# Designing a nanobody against a TIGR04076 family protein

Target, a TIGR04076 family protein from the TACK group: MSLSRGYLVEVVVKEVRGFCSIGYKPGDRFIIEKYYIRSNQEKPICLHALSSMLTLITPFLKGVSARDLGIGSEDNVGYVQCPDPGKPYTCGGTVVFELKRTNLK

Starting nanobody, numbered sequentially like the target: QVQLQESGGGLVQPGGSLRLSCAASGTTIGSLYLGWYRQAPGKERELVASIFTDDDPDYAESVEGRFTISRDNVKNTLYLQMNSLKPEDTAMYYCRDFFHSSWGQGTQVTVSS

Here is the predicted structure of the unmutated complex.
Amino acid sequence: MSLSRGYLVEVVVKEVRGFCSIGYKPGDRFIIEKYYIRSNQEKPICLHALSSMLTLITPFLKGVSARDLGIGSEDNVGYVQCPDPGKPYTCGGTVVFELKRTNLK
Amino acid sequence: QVQLQESGGGLVQPGGSLRLSCAASGTTIGSLYLGWYRQAPGKERELVASIFTDDDPDYAESVEGRFTISRDNVKNTLYLQMNSLKPEDTAMYYCRDFFHSSWGQGTQVTVSS
């Protein structure tokens, strides 16, 4: 029984509102497959952003649709934001990530 | 900026073999997450094979056992060895760098008797 050839998820910065100290820009991305995060290390992976998607990633990688997870209107594309609500509540900003799932079947 | 150039496509009979190449420039290929996609007429582009730095490649079920993805860090080139080709493998083949979402121009593979 192999789990290695099911799905991968591209986590792609879609939008940045306000200030992001990491400097994320639309198009920045990292990959999640199996139980790995894969990154070219050009920018750090925001721990708070990662924490906001952890409960969603595993079922998404196992085939639960983004629609059923409540994060999108399609099966293979979902959206999650970092927990920073931005001004007026913080001095920072909000990053919206697109989660694009690809099936190797 | 990363640039990718595919080559090696062509016309081949069923059961034949081809080796596709994807030459990279603008970065070292060894640090990339790379894949081969294919797109048949009227179909969506599909991921066929992928490889990361740990040399643990992944394959679509339809090509496993027949195709082999590999890289040569000295030549900065990604390869797809395609054996036991079938008419269903006919498609435009693209290499992709996942980290930069960079694509090559594609190379046509046609499997026809």

Every structure and outcome here is a prediction, and none comes from a binding measurement.

## Trial 1: D58S + F99L

D58S + F99L is predicted to be damaging, and the starting design remains the baseline. In that design, binder D58 in CDR2 forms a salt bridge with target K34, while F99 in CDR3 lies against target I31, R38, S39 and N40. The variant cannot be placed reliably, and either the lost charge or the lost ring could be responsible.

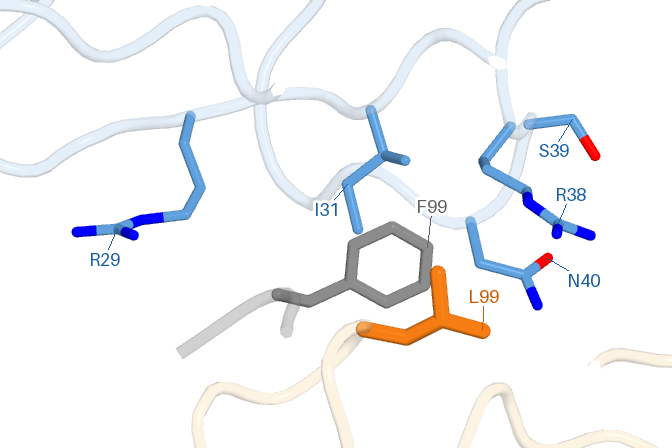
F99L beside target I31, R38, S39 and N40, with the old side chain gray, the new one orange and target residues blue. Throughout, dashed lines are the polar contacts of just the one model drawn; the text follows the consensus of the predictions, so the two can differ.

## Trial 2: F52P

F52P, in CDR2, is predicted to be advantageous and becomes the baseline. Both side chains rest on target R38, and binder D56 loses its salt bridge to target K34, so the contacts do not explain the gain. Proline restricts the backbone and may hold the loop in a useful shape.

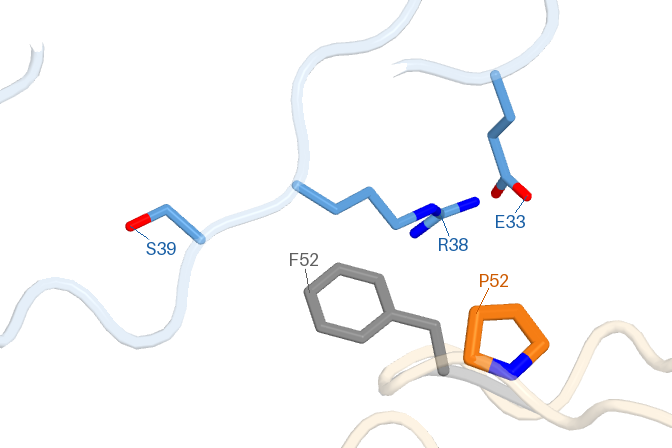
F52P near target E33, R38 and S39.

## Trial 3: Y33I

Y33I is predicted to be severely damaging. This CDR1 tyrosine packs against target L8, I31, E33 and R38 and hydrogen-bonds to E33. Isoleucine is hydrophobic but has neither ring nor hydroxyl, which may be why no dependable binding mode emerges.

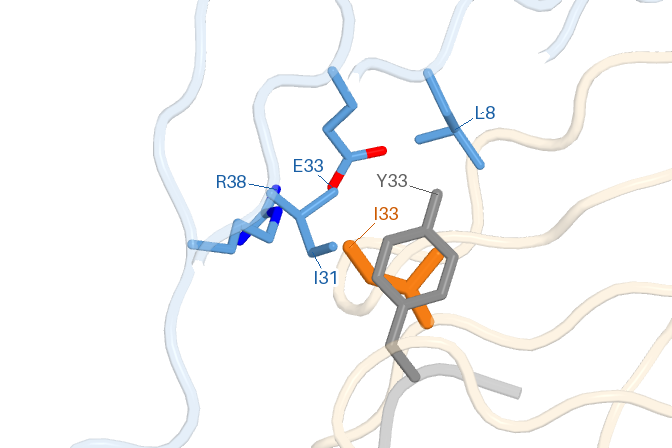
Y33I among target L8, I31, E33 and R38.

## Trial 4: F99I

On its own, F99I is predicted to be severely damaging. Phenylalanine covers target I31 and R38 through N40, whereas the isoleucine variant has no clear placement. This patch seems to need a broad, flat face that a branched side chain cannot supply.

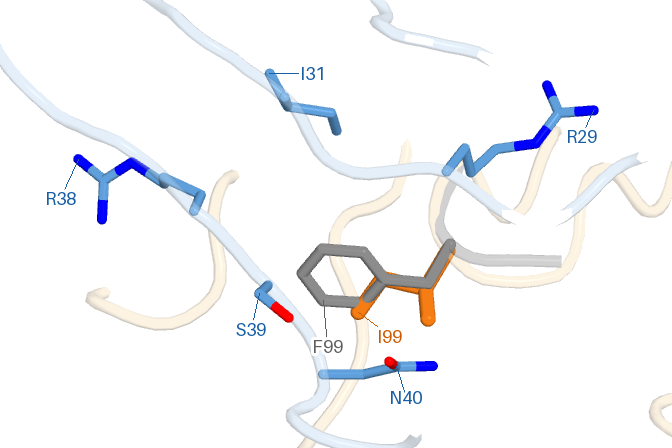
F99I laid onto the baseline's pose, near target I31, R38, S39 and N40.

## Trial 5: S50E + D58E + F98L

Together, S50E + D58E + F98L are predicted to be severely damaging. In the baseline's CDR2, S50 grazes target L104, and D58 packs on it while hydrogen-bonding to target S4. F98 in CDR3 rests on target E10 and I31. The variant's pose is uncertain, so crowding by the glutamates cannot be separated from loss of the ring.

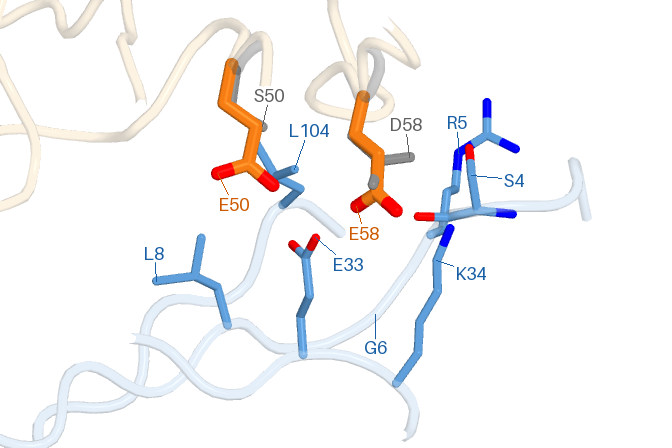
D58E and S50E laid onto the baseline's pose, near target S4, E33, K34 and L104.

## Trial 6: T53A + F99W + S101D

T53A + F99W + S101D is predicted to be advantageous, and all three carry forward. Tryptophan keeps phenylalanine's contacts and also reaches target R29 and F30. In the same loop, D101 packs on the positively charged R29, which serine only brushed. A53 in CDR2 gives up a faint contact with target R38, and binder H100 loses its hydrogen bond to target E42. Wider coverage plausibly helps, though no mutation is isolated.

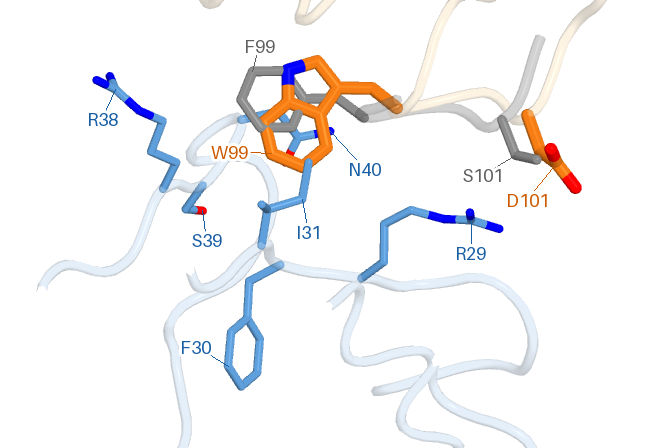
F99W and S101D beside target R29, F30, I31 and R38 through N40.

## Trial 7: D54Q + P57G + W99D

The combination D54Q + P57G + W99D is predicted to be severely damaging and leaves the docking unresolved. Q54 removes the charge that paired with target R38, and G57 probably loosens CDR2 at a position with no stable target contact. D99 puts a small acid where tryptophan covered a wide patch. Any of these could contribute.

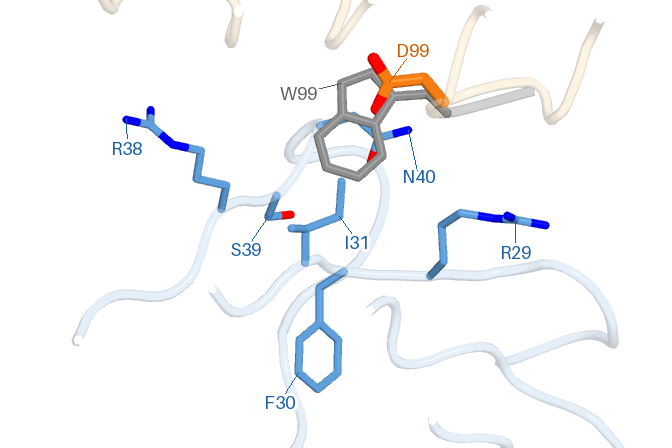
W99D laid onto the baseline's pose, near target R29, I31 and R38.

## Trial 8: Y33D

Y33D is predicted to be severely damaging, with no credible pose. Aspartate gives up tyrosine's packing on target L8, I31 and R38 and could repel its hydrogen-bond partner, target E33. Since neutral isoleucine also fares badly, losing the tyrosine is the likelier common cause.

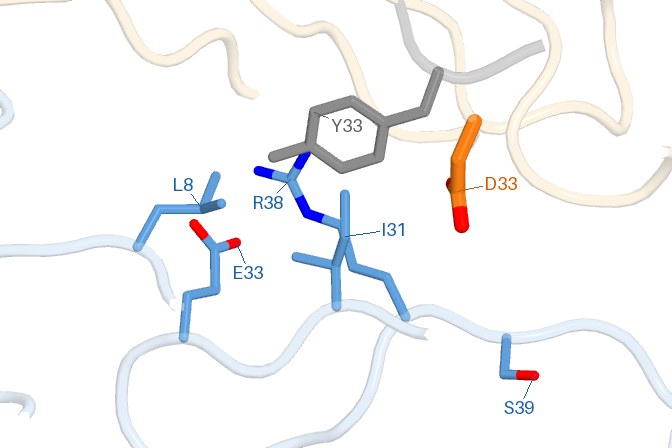
Y33D among target L8, I31, E33 and R38.

## Trial 9: P52F

Reverting with P52F is predicted to be damaging. Position 52 still touches target R38, but the salt bridge to R38 passes from binder D54 to D55. Binder D58 trades packing on target L104 for a bridge to K34, and W99 loses target R29. The larger ring may shift how the nanobody sits.

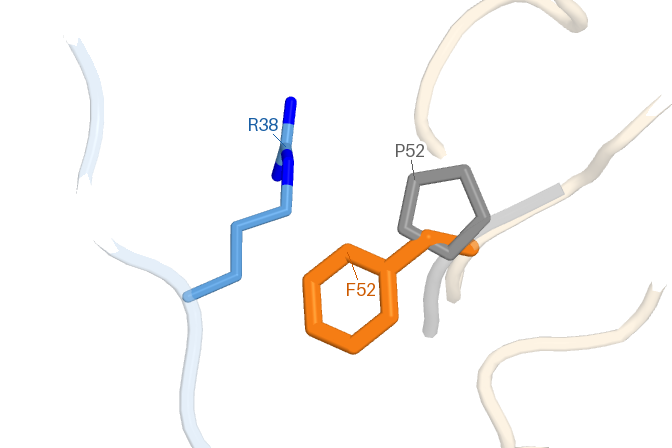
P52F beside target R38.

## Trial 10: D56N + W99D

For D56N + W99D, the change is predicted to be severely damaging, and no trustworthy complex results. D56 in CDR2 bridges to target K34 and R38, which neutral asparagine cannot do. W99D also strips away the large ring, so the value of those bridges remains unknown.

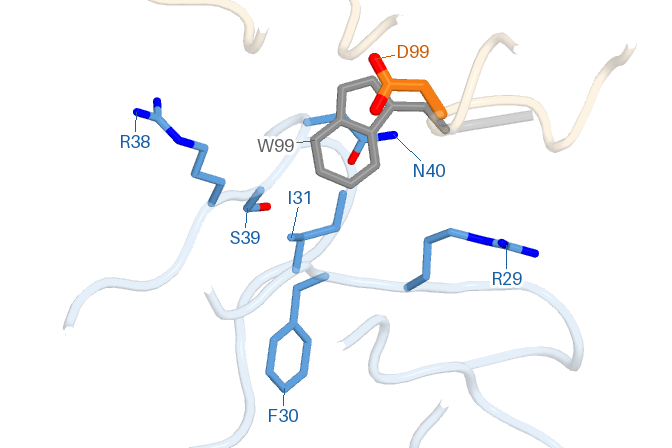
W99D laid onto the baseline's pose, near target F30, I31, S39 and N40.

## Trial 11: D54P + P57T

D54P + P57T is predicted to be advantageous and joins the baseline. Neither new residue holds a steady target contact, and D54's bridge to target R38 disappears, so that bridge looks dispensable. Elsewhere, binder D58 pairs with target K34 and A60 meets target K105, although D56 approaches the like-charged target E33. Moving the proline may reshape CDR2 favorably.

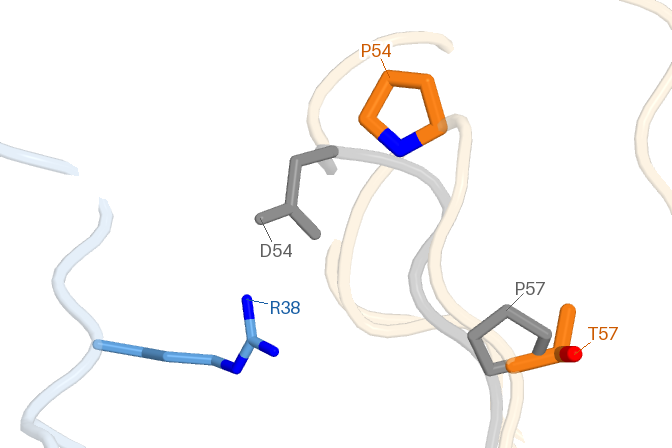
D54P and P57T near target R38.

## Trial 12: P52F + W99F

Restoring both phenylalanines with P52F + W99F is predicted to be severely damaging. F52 keeps the contact with target R38, but F99 falls short of target R29. Binder Y33 stops packing on target E33, and F98 on target E10. This pair alone cannot show which reversal costs more.

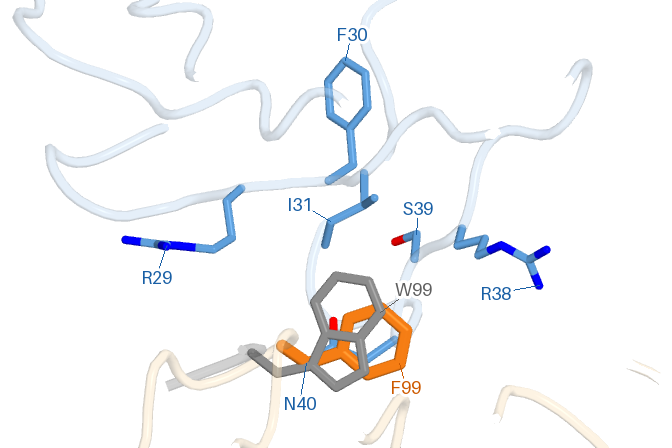
W99F near target R29, I31 and R38 through N40.

## Trial 13: P52F

P52F alone is predicted to be severely damaging in this baseline, so the previous result need not be due to W99F. Contact with target R38 persists, and binder E61 gains a backbone hydrogen bond to target L104. However, binder Y33, A60 and W99 lose packing on target E33, K105 and R29, respectively. Proline again seems to help by positioning other residues.

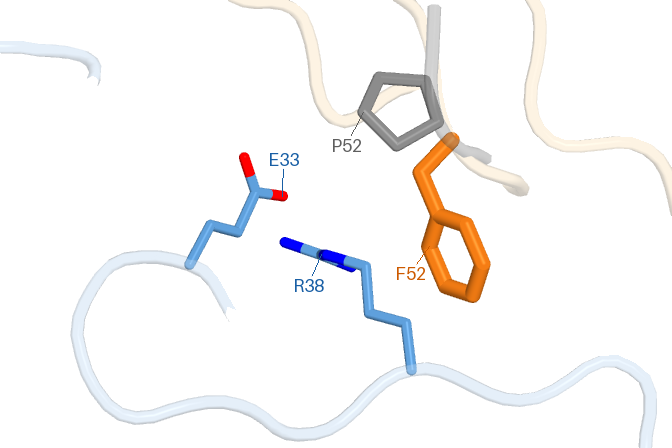
P52F near target E33 and R38.

## Trial 14: S31K + Y59F

S31K + Y59F is predicted to be advantageous and becomes the baseline. Position 31 in CDR1 has no lasting target contact with either residue, and position 59 in CDR2 still just skims target L104, so the effect appears indirect. Binder L47 now packs on target Y7, S50 hydrogen-bonds to it, and Y33 shifts its packing from target E33 to L8. Binder D58 moves away from both target E33 and K34.

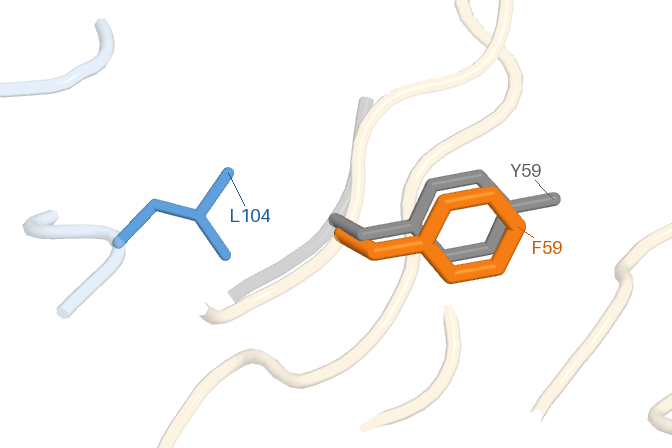
Y59F beside target L104.

## Trial 15: D58R

D58R is predicted to be damaging. Aspartate packs against target Y7 and hydrogen-bonds to it. Arginine instead forms a salt bridge with target E33 and a hydrogen bond with Y36, but sits close to the positive K34 and R38. Binder L47 and S50 also lose target Y7, and Y33 loses L8. Repulsion and these losses probably outweigh the new bonds.

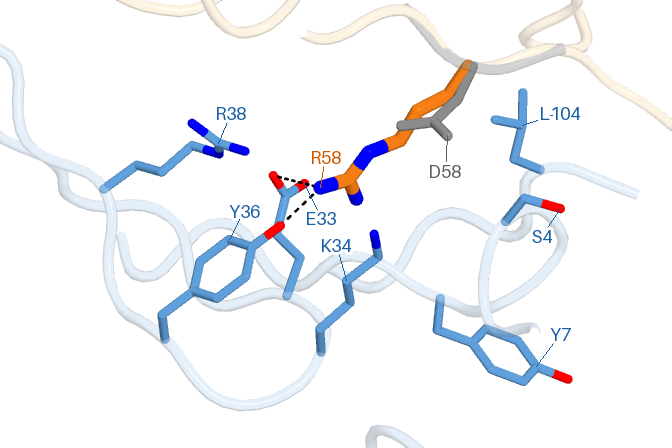
D58R among target Y7, E33, K34, Y36 and R38.

## Trial 16: D56Q + F98W + W99D

D56Q + F98W + W99D is predicted to be severely damaging, and the model finds no convincing fit. Q56 cannot keep the salt bridge to target R38, and W98 may be too bulky where phenylalanine lies on target L8, E10 and I31. Every variant containing W99D fares very badly, which casts suspicion on it, but it never appears alone.

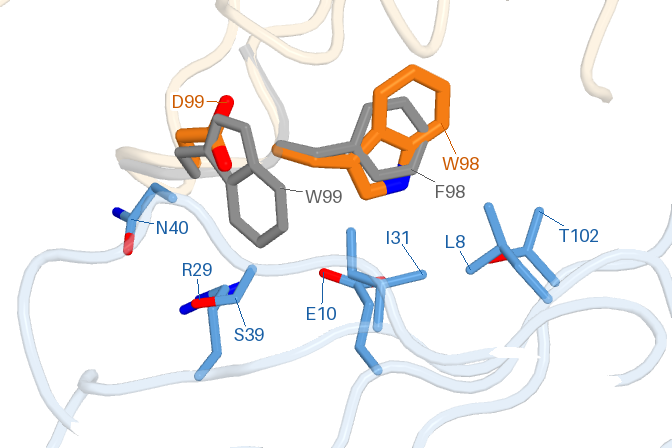
W99D and F98W laid onto the baseline's pose, near target L8, E10, R29 and I31.

## Trial 17: S50W + D56V + R96N

The set S50W + D56V + R96N is predicted to be severely damaging. Bulky tryptophan replaces a serine hydrogen-bonded to target Y7. Valine removes the charge paired with target R38, and asparagine removes CDR3's salt bridge to target E10. With the variant's placement in doubt, blame cannot be apportioned.

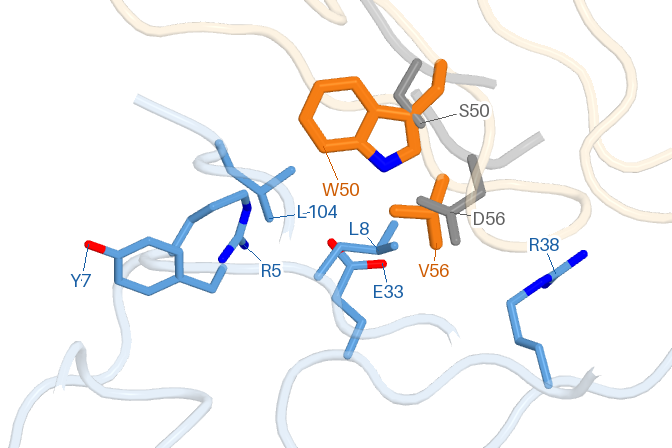
S50W and D56V near target Y7, E33, R38 and L104.

## What this target wants from a binder

The best design comes from trial 14 and carries S31K + F52P + T53A + D54P + P57T + Y59F + F99W + S101D. It is predicted to be far better than the start, with a confidently modelled interface.

Final nanobody: QVQLQESGGGLVQPGGSLRLSCAASGTTIGKLYLGWYRQAPGKERELVASIPAPDDTDFAESVEGRFTISRDNVKNTLYLQMNSLKPEDTAMYYCRDFWHDSWGQGTQVTVSS

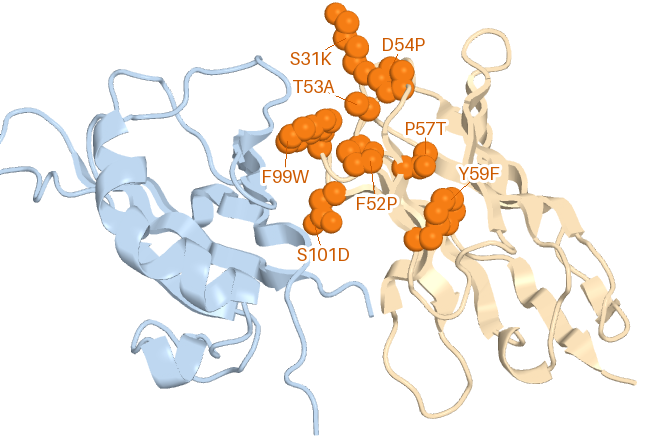
The final complex, with the target pale blue, the binder pale orange and side chains that differ from the start as orange spheres.

The predictions favor an aromatic core around target I31. Binder Y33 packs there and hydrogen-bonds to target E33, F98 extends toward target L8 and E10, and W99 spans target R29 through I31 and R38 through N40. Single mutations support tyrosine at 33 and a ring at 99, while the case for F98 rests mainly on its contacts.

In CDR2, the predictions consistently prefer proline to phenylalanine at 52, against target R38. The small, polar S50 and D58 hydrogen-bond to target Y7, with framework L47 packing on target Y7, T102 and L104. Binder D56 and R96 form salt bridges with target R38 and E10, and D101 rests on target R29, though none of these three is tested alone.

The predictions argue against small or branched side chains at 33 and 99, phenylalanine at 52 and arginine at 58, where a new salt bridge comes at the expense of the contacts around target Y7.